Engineer: The target is a protein-tyrosine-phosphatase from Eubacteriales.
Target sequence: MSGFYDLHTHILPHVDDGARDMEETRKILEKEYQDGVRTIFATSHYRRNMFEPSMEKIREQYALVKAEAARLYPDLRILLGCEFHANMDMVEVLDAGGRPTLGESRCVLTEFSERSDFRMIQERCYALLTHGYEPVVAHAERYPAIFKSLDNLEQLVDMGAYIQMNAGSIIGAEGFTMKRFCKKAMKRNLLHFVGSDAHNMKDRAPSMGKCAAYIEKTMGREYMEKILMKNPREIIEEGR
Starting binder sequence: MSEELKKELVKLLKELFDEMMEEVDEESLNSEDFVKKSIILYQLMNGYDLTDEQIEFLYDEYKEMLIKYRA

Computed backbone of the complex, before any changes:
């Protein structure tokens, strides 16, 4: 399958703060497809006391979105995951099959509170790793504990965590300083995946095409294909 | 704000400014939101959690630097 993977989206309507309805989902799918994306992970929030959509609701919306994507773009694949806000019960919930992993792999898209210190992030990642899960740190560039120290990001990678950064951060939508941090992370080979974190077609619209072009120009075609195609295929789909 | 702190914040701003002149397009250089986000994060990276007043001061300094650069 050629085409980019988007590892992080909120395209399921009616389940979190992402797409409001199928019409908005459809517009996001169109933009992704035009941008060269051919595989999208739908990774709705799960966060106790904030976003707790039932798995019945998740499965229903996922089926509707898959059918709509197949109708509009037969070569566009929609896979399921969960942006899991790390907590003390996370391993228990995952072991019970209570929330989906990325594409039925051992990889778990894991987010933290903005104010989590680095030790907390390390401890949650370690707990996942020691129970046979592979944490994918969601939008890792957005946590002050990581942004302030690229060495902290490297420590997570050395521990066995995978790193996802948002396309917008990479191309400068959050300012130059964030863009430069992402570039430094790429130069040190600390980035594994890109996701749009798309929620709507307004202030959180996807930008995977512009991101792919920027990465190719900055790091070369082989690197861009690794981050946007090979890694998701080999690490997540093939379970390697 | 002390004169010593002010001098340090402006020094850091100049470092950021020089990099931005080399890599950032004209539309972004003129965007208050883009520039302020860049300043806030750069200063935080260097240990300074800016107040709203300090952000405005540094943005005014940035605009002066930009005028002189374009002259």
């Amino acid at each position: 399958m050629s085409g980019f993977y988007d590892l992080h989206t909120h395209i399921l309507p009616h389940v979190d703060d992402g797409a409001r309805d199928m019409e908005e989902t459809r517009k996001i799918l169109e933009k992704e497809y035009q941008d060269g994306v051919r595989t999208i992970f739908a990774t709705s929030h799960y966060r106790r006391n904030m976003f707790e959509p039932s798995m019945e609701k998740i499965r229903e919306q996922y089926a509707l979105v898959k059918a709509e994507a197949a109708r509009l773009y037969p070569d566009l694949r929609i896979l399921l995951g969960c942006e899991f806000h790390a907590n003390m019960d996370m391993v228990e919930v995952l072991d019970a099959g209570g929330r989906p992993t990325l594409g039925e792999s051992r990889c778990v898209l894991t987010e933290f509170s903005e104010r989590s210190d680095f030790r907390m992030i390390q401890e949650r990642c370690y707990a996942l790793l020691t129970h046979g899960y592979e944490p994918v740190v969601a939008h890792a560039e957005r946590y002050p504990a990581i942004f302030k120290s690229l060495d902290n990001l490297e420590q997570l990678v050395d521990m066995g965590a995978y790193i996802q950064m948002n396309a917008g951060s990479i191309i400068g939508a959050e300012g130059f300083t964030m863009k430069r941090f992402c570039k430094k992370a790429m130069k040190r080979n600390l980035l594994h995946f890109v996701g749009s974190d798309a929620h709507n077609m307004k202030d959180r619209a996807p930008s995977m095409g512009k991101c792919a072009a920027y990465i190719e120009k900055t790091m070369g075609r082989e690197y861009m294909e690794k981050i946007l195609m090979k890694n998701p295929r080999e690490i997540i789909e093939e379970g390697r | 704000m002390s004169e010593e702190l002010k001098k340090e914040l402006v020094k850091l701003l100049k470092e950021l400014f020089d990099e931005m002149m080399e890599e950032v397009d004209e539309e972004s250089l003129n965007s208050e939101d883009f520039v302020k986000k860049s300043i806030i994060l750069y200063q935080l990276m260097n240990g300074y959690d800016l107040t709203d007043e300090q952000i405005e001061f540094l943005y005014d300094e940035y605009k002066e630097m930009l005028i002189k650069y374009r002259a």
Which way each change shifts binding is a computed prediction, as are the structures, and no measurement has confirmed any of it. The first variant carries Leu16Phe, Met20Leu, Val24Asp and Tyr42Lys. Would it bind the target better or worse than the running best, which for now is the starting design?

Analyst: Far worse, by prediction, so the starting design stays. Leu16 and Met20 lie on the binder's first helix and Val24 in the loop after it, and all three rest against the target's Phe176. Tyr42, on the third helix, touches the target's Thr177 and Arg180. The variant has no reliable predicted placement, so its new contacts can't be read. One plausible factor is charge: Val24Asp puts an acid against a greasy phenylalanine, and Tyr42Lys puts a positive charge near the target's Arg180. The four replacements can't be separated.

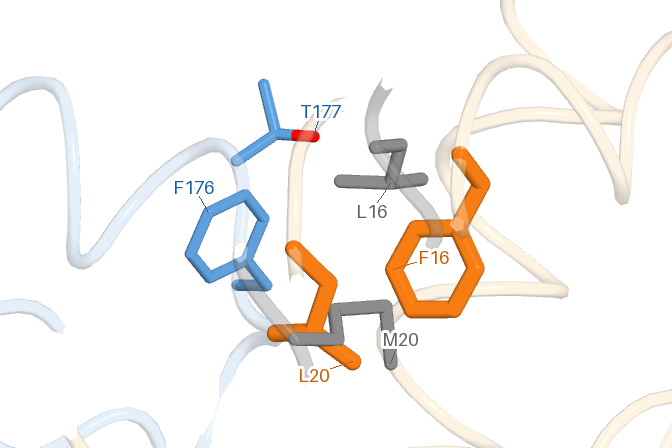
Close-up of Leu16Phe and Met20Leu, with the old side chains in gray, the new ones in orange, and the target's Phe176 and Thr177 in blue. In every panel, a dashed line is a polar contact in that particular model; the text follows the consensus of the predictions, so the two can differ.

Engineer: Next are Leu44Lys and Met45Glu, neighbours on the third helix. Would ordering this pair give me a better binder than I have now?

Analyst: No, the prediction is a worse binder, and the starting design stays. Leu44 rests on the target's Lys148, and Met45 on the target's Phe147. After the change, Lys44 has only a marginal contact with the target's Pro144. Glu45 still touches Phe147 and gains a salt bridge with the target's Arg180, yet that doesn't rescue the variant. Lys44 probably suits its surroundings poorly, since it brings a positive charge towards the target's own Lys148. How much each replacement costs is unknown.

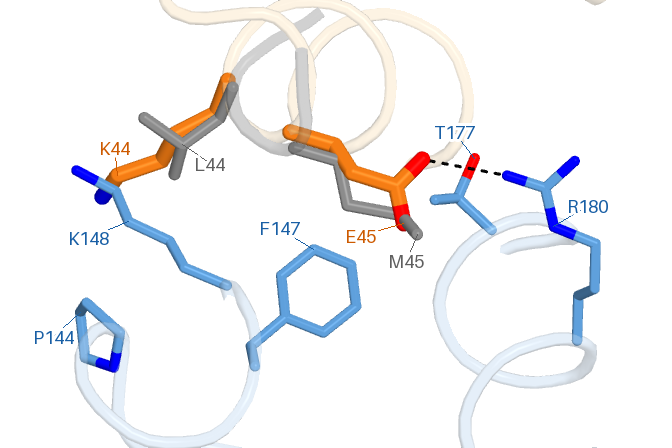
Close-up of Met45Glu and Leu44Lys, with the target's Pro144, Phe147, Lys148, Thr177 and Arg180.

Engineer: Now four along the third helix: Phe34Leu, Lys37Arg, Ser38Gln and Leu41Ala. Does this set improve binding, or is it a liability?

Analyst: It's a predicted liability, and a large one, so it isn't carried forward. In the starting design, Phe34 sits on the target's Gly175 and Phe176, and Lys37 forms a salt bridge with the target's Glu174. Ser38 hydrogen-bonds through its side chain to the backbone of Phe176 and through its own backbone to Thr177. Leu41 covers the target's Phe147, Thr177 and Met178. The variant's placement is too uncertain to show what replaces these contacts. Ser38Gln may crowd a spot that holds a small side chain, but four simultaneous changes leave the cause open.

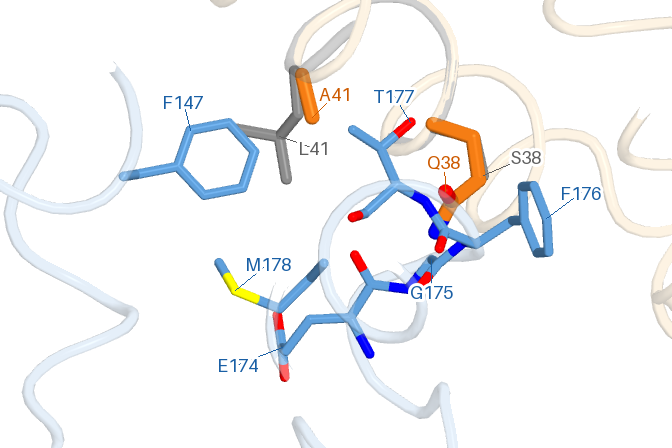
Close-up of Ser38Gln and Leu41Ala, the variant laid onto the earlier design's pose, with the target's Phe147, Glu174, Gly175, Phe176, Thr177 and Met178.

Engineer: What about Leu41Gly alone, at that same third-helix position? Verdict?

Analyst: Beneficial, according to the prediction, and it becomes the running best. Leu41 had touched the target's Phe147, Thr177 and Met178. Gly41, with no side chain to offer, keeps only slight contact with Phe147 and Thr177. Meanwhile, two binder neighbours reach further: Leu44 now also meets the target's Pro144, and Met45 also meets Thr177. Removing the bulk at 41 may let them settle closer, though contacts alone don't fully explain the gain. Glycine usually weakens a helix, so this result is not one to generalize.

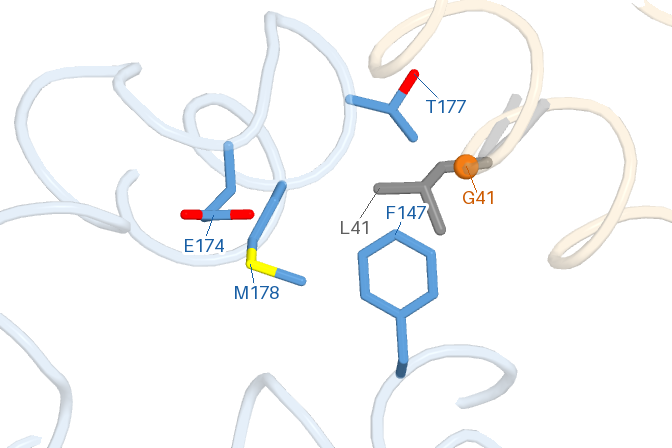
Close-up of Leu41Gly, with the target's Phe147, Glu174, Thr177 and Met178.

Engineer: With Gly41 in place, take Val24Phe and Met45Phe together. What is their impact on the binding strength of this binder?

Analyst: Binding strength is predicted to fall by a large margin, so the Gly41 design remains the running best. Val24, in the loop after the first helix, touches the target's Phe176. Met45, on the third helix, touches Phe147 and Thr177. Both replacements are aromatic, and in principle either could stack on a phenylalanine of the target. However, no trustworthy placement emerges. The rigid rings may simply be too bulky for these spots, and the pair doesn't show which one matters more.

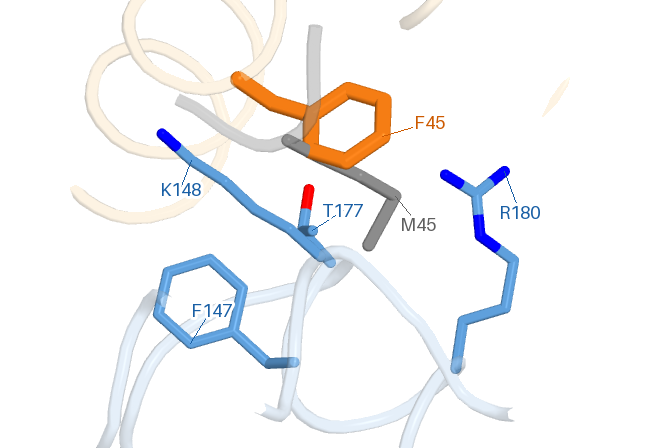
Close-up of Met45Phe, with the target's Phe147, Lys148, Thr177 and Arg180.

Engineer: Position 45 again, this time Met45Gln, along with Thr51Asn in a loop. Would this variant bind the target better or worse than the running best?

Analyst: Better, the model predicts, so both replacements are carried forward. Met45 had touched the target's Phe147 and Thr177. Gln45 stays against Phe147 and adds a side-chain hydrogen bond to that residue's backbone. Next to it, the binder's Leu44 now reaches Phe147 too. A likely reason is that glutamine is polar enough to hydrogen-bond yet carries no charge. Residue 51 has no steady contact with the target before or after. That makes Gln45 the likelier contributor, but the two were not tested apart.

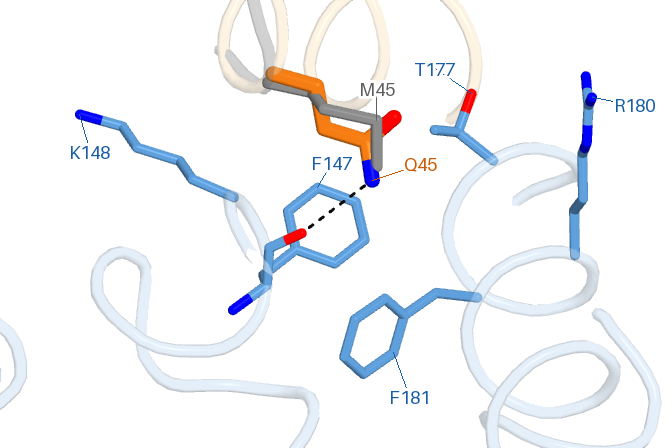
Close-up of Met45Gln, with the target's Phe147, Lys148, Thr177, Arg180 and Phe181.

Engineer: Leu44 now touches the target's Pro144, Phe147 and Lys148. Would ordering Leu44His give me a better binder than I have now?

Analyst: No, a worse one is expected, and Leu44 stays. His44 keeps its contacts with Pro144 and Lys148 but loses Phe147. There are gains elsewhere: the binder's Phe34 reaches the target's Gly172, and Tyr42 forms a backbone hydrogen bond to Thr177. They don't make up the difference in the prediction. Histidine is more polar than leucine, which probably makes it a poorer partner for the greasy Phe147. Because this is a single replacement, the loss belongs to position 44.

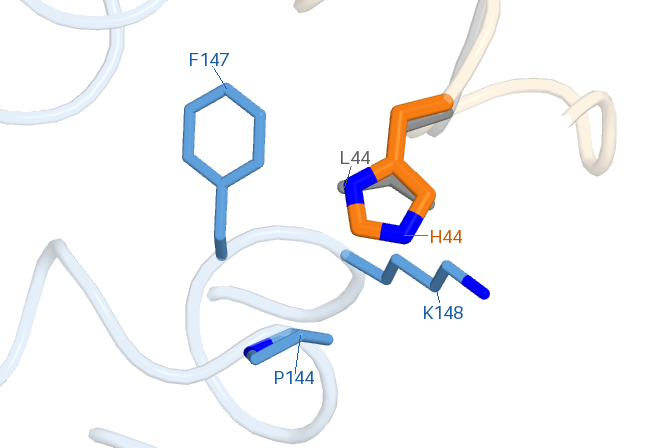
Close-up of Leu44His, with the target's Pro144, Phe147 and Lys148.

Engineer: Moving up the third helix, Phe34 rests on the target's Gly175 and Phe176. Does Phe34Met improve binding, or is it a liability?

Analyst: A liability, as computed, so Phe34 is kept. Met34 gives up both Gly175 and Phe176 and rests on the target's Ala173 instead. Methionine is greasy too, so losing hydrophobic character isn't the obvious problem. What it lacks is a flat ring, and that may be what suits the target's Phe176 here.

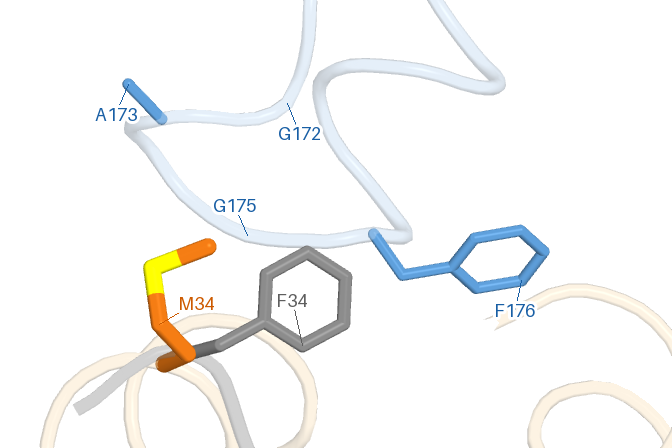
Close-up of Phe34Met, with the target's Gly172, Ala173, Gly175 and Phe176.

Engineer: Back to Gln45, which hydrogen-bonds to the backbone of the target's Phe147. Verdict on Gln45Lys?

Analyst: Detrimental, with a large predicted loss, and Gln45 stays. Lys45 still lies against Phe147, but the hydrogen bond is gone and the binder's Leu44 no longer touches Phe147. The new positive charge also sits close to the target's Lys184. Repulsion between like charges is a reasonable explanation, and here only one residue has changed.

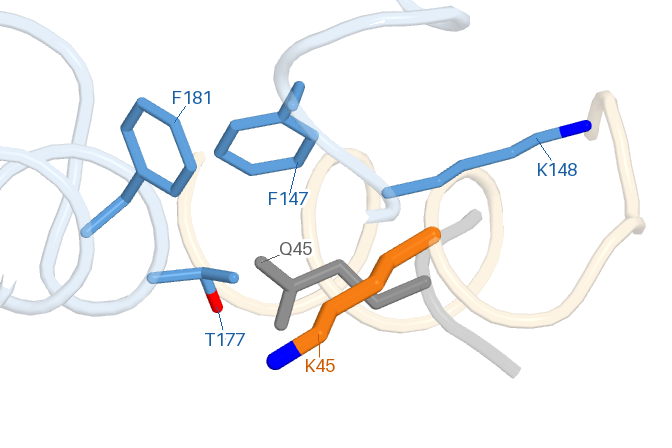
Close-up of Gln45Lys, with the target's Phe147, Lys148, Thr177 and Phe181.

Engineer: If a ring matters at 34, a larger one is worth a look. What is the impact of Phe34Trp on the binding strength of this binder?

Analyst: Binding strength is predicted to drop, so Phe34 stays. Trp34 keeps the contacts with the target's Gly175 and Phe176, and its side chain even adds a hydrogen bond to the backbone of Gly172. Elsewhere, the binder's Leu44 loses Phe147. The larger ring may disturb the fit further along the interface, but the local contacts look good and don't account for the result by themselves.

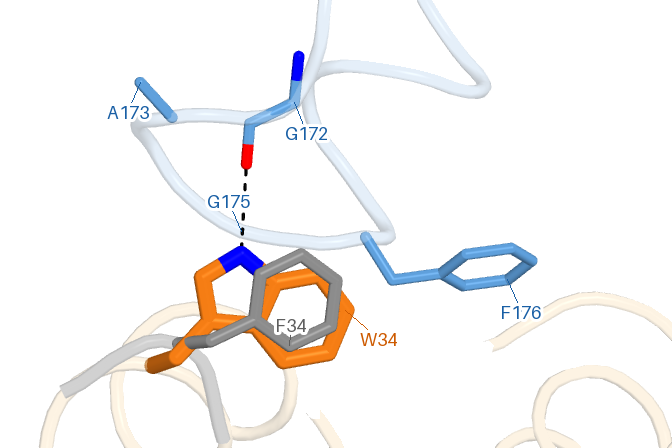
Close-up of Phe34Trp, with the target's Gly172, Ala173, Gly175 and Phe176.

Engineer: Now a broad variant: Val24Ile in the loop, with Ser38Leu, Tyr42Ala and Leu44Glu on the third helix. Would it bind the target better or worse than the running best?

Analyst: Far worse, the prediction says, and the running best is unchanged. Three established sets of contacts are disturbed at once: Ser38's hydrogen bonds at the target's Phe176 and Thr177, Tyr42's contact with Thr177, and Leu44's contacts with Pro144, Phe147 and Lys148. No dependable placement is predicted, so the new contacts are unknown. Leucine can't form the side-chain hydrogen bond that Ser38 makes, which may contribute. Val24Ile is the mildest change chemically, but nothing here clears it or blames it.

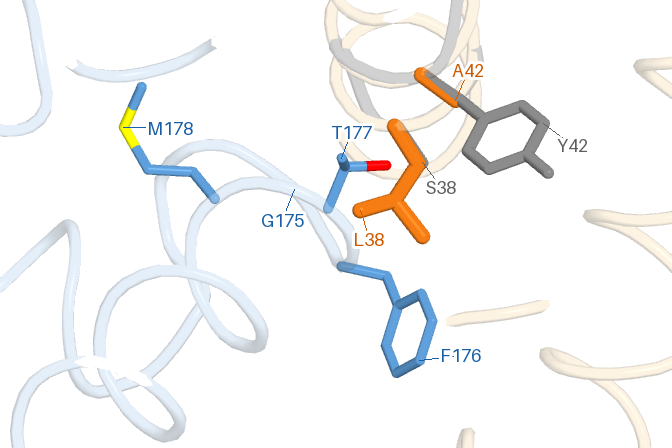
Close-up of Ser38Leu and Tyr42Ala, the variant laid onto the earlier design's pose, with the target's Gly175, Phe176, Thr177 and Met178.

Engineer: Asparagine can still hydrogen-bond, so consider Ser38Asn with Tyr42Arg. Would ordering that pair give me a better binder than I have now?

Analyst: No, a far worse binder is predicted, and neither replacement is kept. The running best has Ser38 bonded to the target's Phe176 and Thr177, with Tyr42 resting on Thr177 one helical turn along. Once more the variant lacks a placement worth reading. Asparagine is polar like serine but larger, so space at 38 may be tight. Tyr42Arg changes at the same time, so that remains a suspicion.

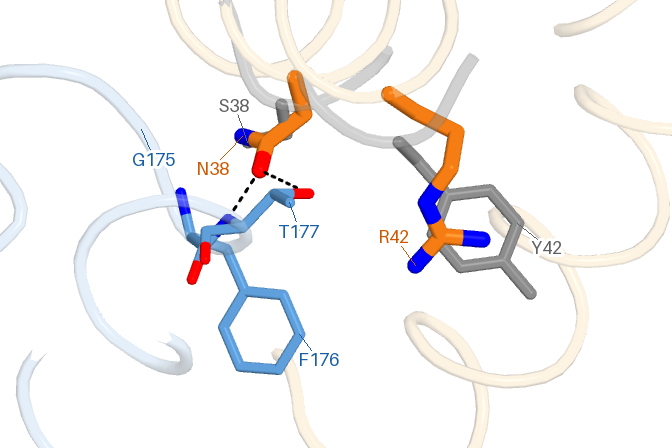
Close-up of Ser38Asn and Tyr42Arg, with the target's Gly175, Phe176 and Thr177.

Engineer: Next, Leu16Asp and Glu19Ile on the first helix, plus Glu61Lys and Lys63Ala on the fourth. Does this set improve binding, or is it a liability?

Analyst: It's a liability, and a large one by prediction, so the set is dropped. Asp16 loses the target's Phe176 and only grazes Thr177. Ile19 still touches Phe176 and Arg180, though without the salt bridge that Glu19 makes to Arg180. Residues 61 and 63 have no steady contact with the target in either version. The clearest mismatch is at 16, where a charged side chain replaces a greasy one facing a phenylalanine, but the set was only tested whole.

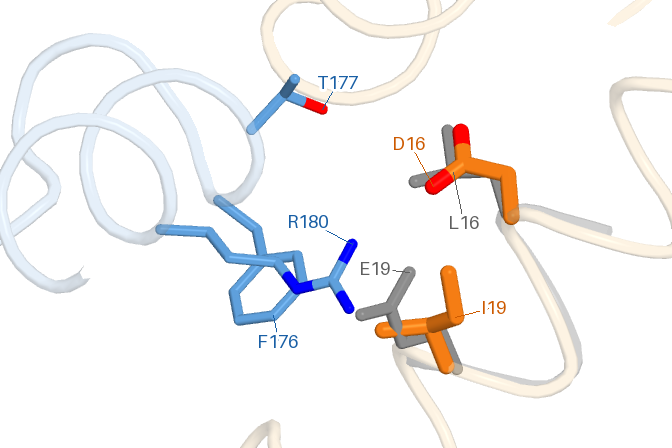
Close-up of Glu19Ile and Leu16Asp, with the target's Phe176, Thr177 and Arg180.

Engineer: On the third helix again, Phe34Glu with Lys37Arg. In the running best, Lys37 bridges to the target's Glu174 and hydrogen-bonds to the backbone of Ala173. Verdict?

Analyst: Detrimental, and strongly so in the prediction; both original residues stay. Glu34 makes only faint contact with the target's Gly172, Ala173 and Gly175, and Phe176 is lost. Arg37 keeps the salt bridge to Glu174 but not the hydrogen bond to Ala173. The damage spreads: the binder's Ser38 no longer rests on Phe176, and Leu44 loses Phe147 and Lys148. Swapping an aromatic ring for a charged chain beside Phe176 is a likely cause, though Lys37Arg may add to it.

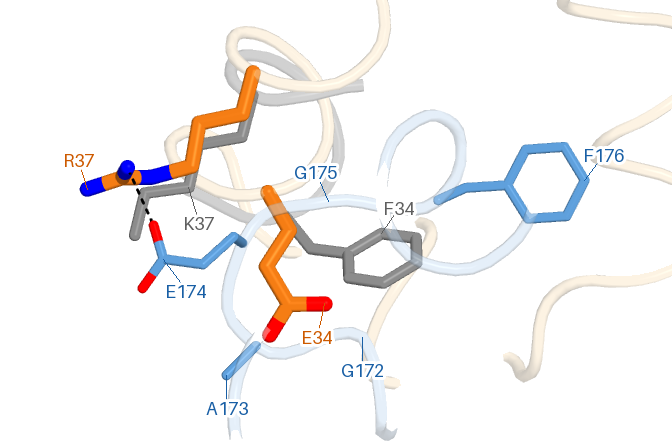
Close-up of Lys37Arg and Phe34Glu, with the target's Gly172, Ala173, Glu174, Gly175 and Phe176.

Engineer: Consider two acids on that helix, Ser38Asp and Gln45Glu. What is their impact on the binding strength of this binder?

Analyst: Binding strength is predicted to decrease greatly, so Ser38 and Gln45 remain. Both hydrogen-bond through their side chains to the target's backbone, Ser38 at Phe176 and Gln45 at Phe147. The model gives no firm placement for the variant, so the fate of those bonds is unclear. Each replacement puts a negative charge where a neutral polar group had worked, which may be the trouble. The pair doesn't reveal which acid costs more.

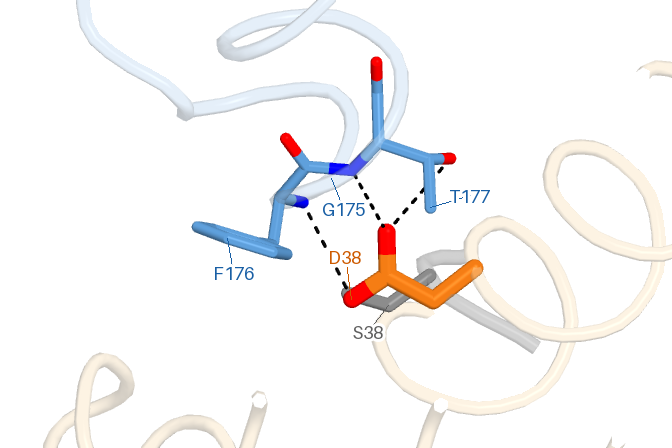
Close-up of Ser38Asp, with the target's Gly175, Phe176 and Thr177.

Engineer: Now Glu19Met on the first helix, with Gln43Met on the third, Asp49Glu in a loop and Lys68Ala on the fourth. Would this variant bind the target better or worse than the running best?

Analyst: Better, by prediction, and all four replacements are carried forward. Met19 gives up the salt bridge to the target's Arg180 but still touches both Arg180 and Phe176. A greasy, flexible side chain plausibly suits Phe176. Residues 43, 49 and 68 have no steady contact with the target before or after, while the binder's Tyr42 gains a backbone hydrogen bond to Thr177. Met19 is the only replacement at the interface, but the gain can't be assigned to it alone.

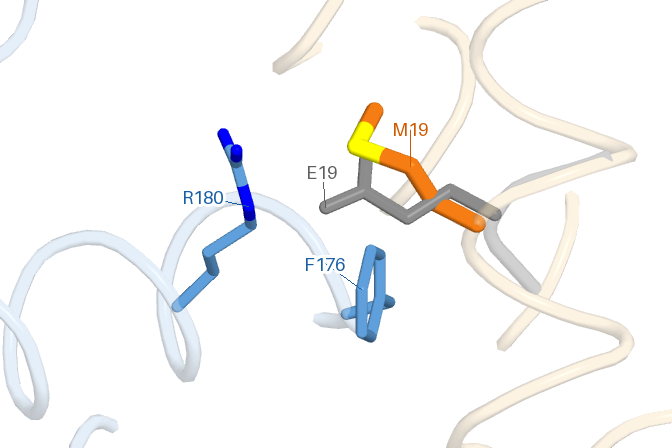
Close-up of Glu19Met, with the target's Phe176 and Arg180.

Engineer: Which design stands as the overall best, and what does this target want from a binder?

Analyst: The overall best is that last variant, predicted to bind far better than the starting design. It carries Glu19Met, Leu41Gly, Gln43Met, Met45Gln, Asp49Glu, Thr51Asn and Lys68Ala.
Final binder sequence: MSEELKKELVKLLKELFDMMMEEVDEESLNSEDFVKKSIIGYMLQNGYELNDEQIEFLYDEYKEMLIAYRA

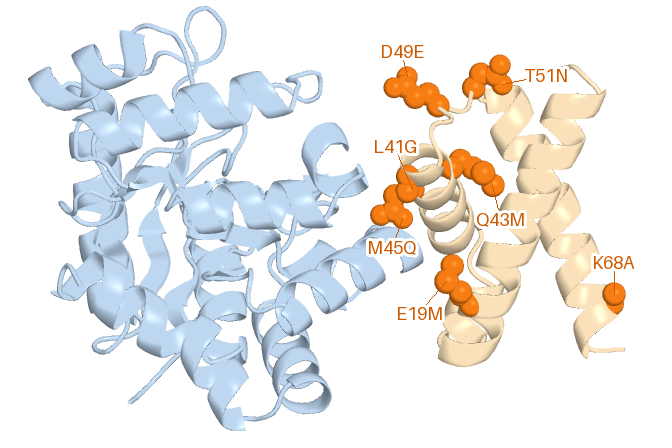
The whole final complex, with the target in pale blue, the binder in pale orange, and the side chains that differ from the start as orange spheres.

Engineer: And the lessons, position by position?

Analyst: The predictions favor a binder built around the target's Phe176. Greasy side chains at 16, 19, 20 and 24 surround it, and Phe34 adds an aromatic ring. Methionine and tryptophan each did worse at 34 when tested alone. Ser38 looks best left small and able to hydrogen-bond: all four larger replacements sat in variants that fell far behind, though always with other changes.

Around the target's Phe147, the predictions favor leucine at 44 and a neutral, hydrogen-bonding glutamine at 45. Histidine at 44 and lysine at 45 each lost ground alone, and acids at 45 appeared only in losing combinations. Glycine at 41 helped by itself. Lys37 pairs with the target's Glu174, and Tyr42 meets Thr177; both are worth keeping, although their replacements were never tested alone.

What to avoid, then, is charge against the two phenylalanines, positive charge near the target's lysines, and extra bulk at 38. A new salt bridge or hydrogen bond is no guarantee either: Met45Glu and Phe34Trp each gained one in variants that were still predicted to be worse.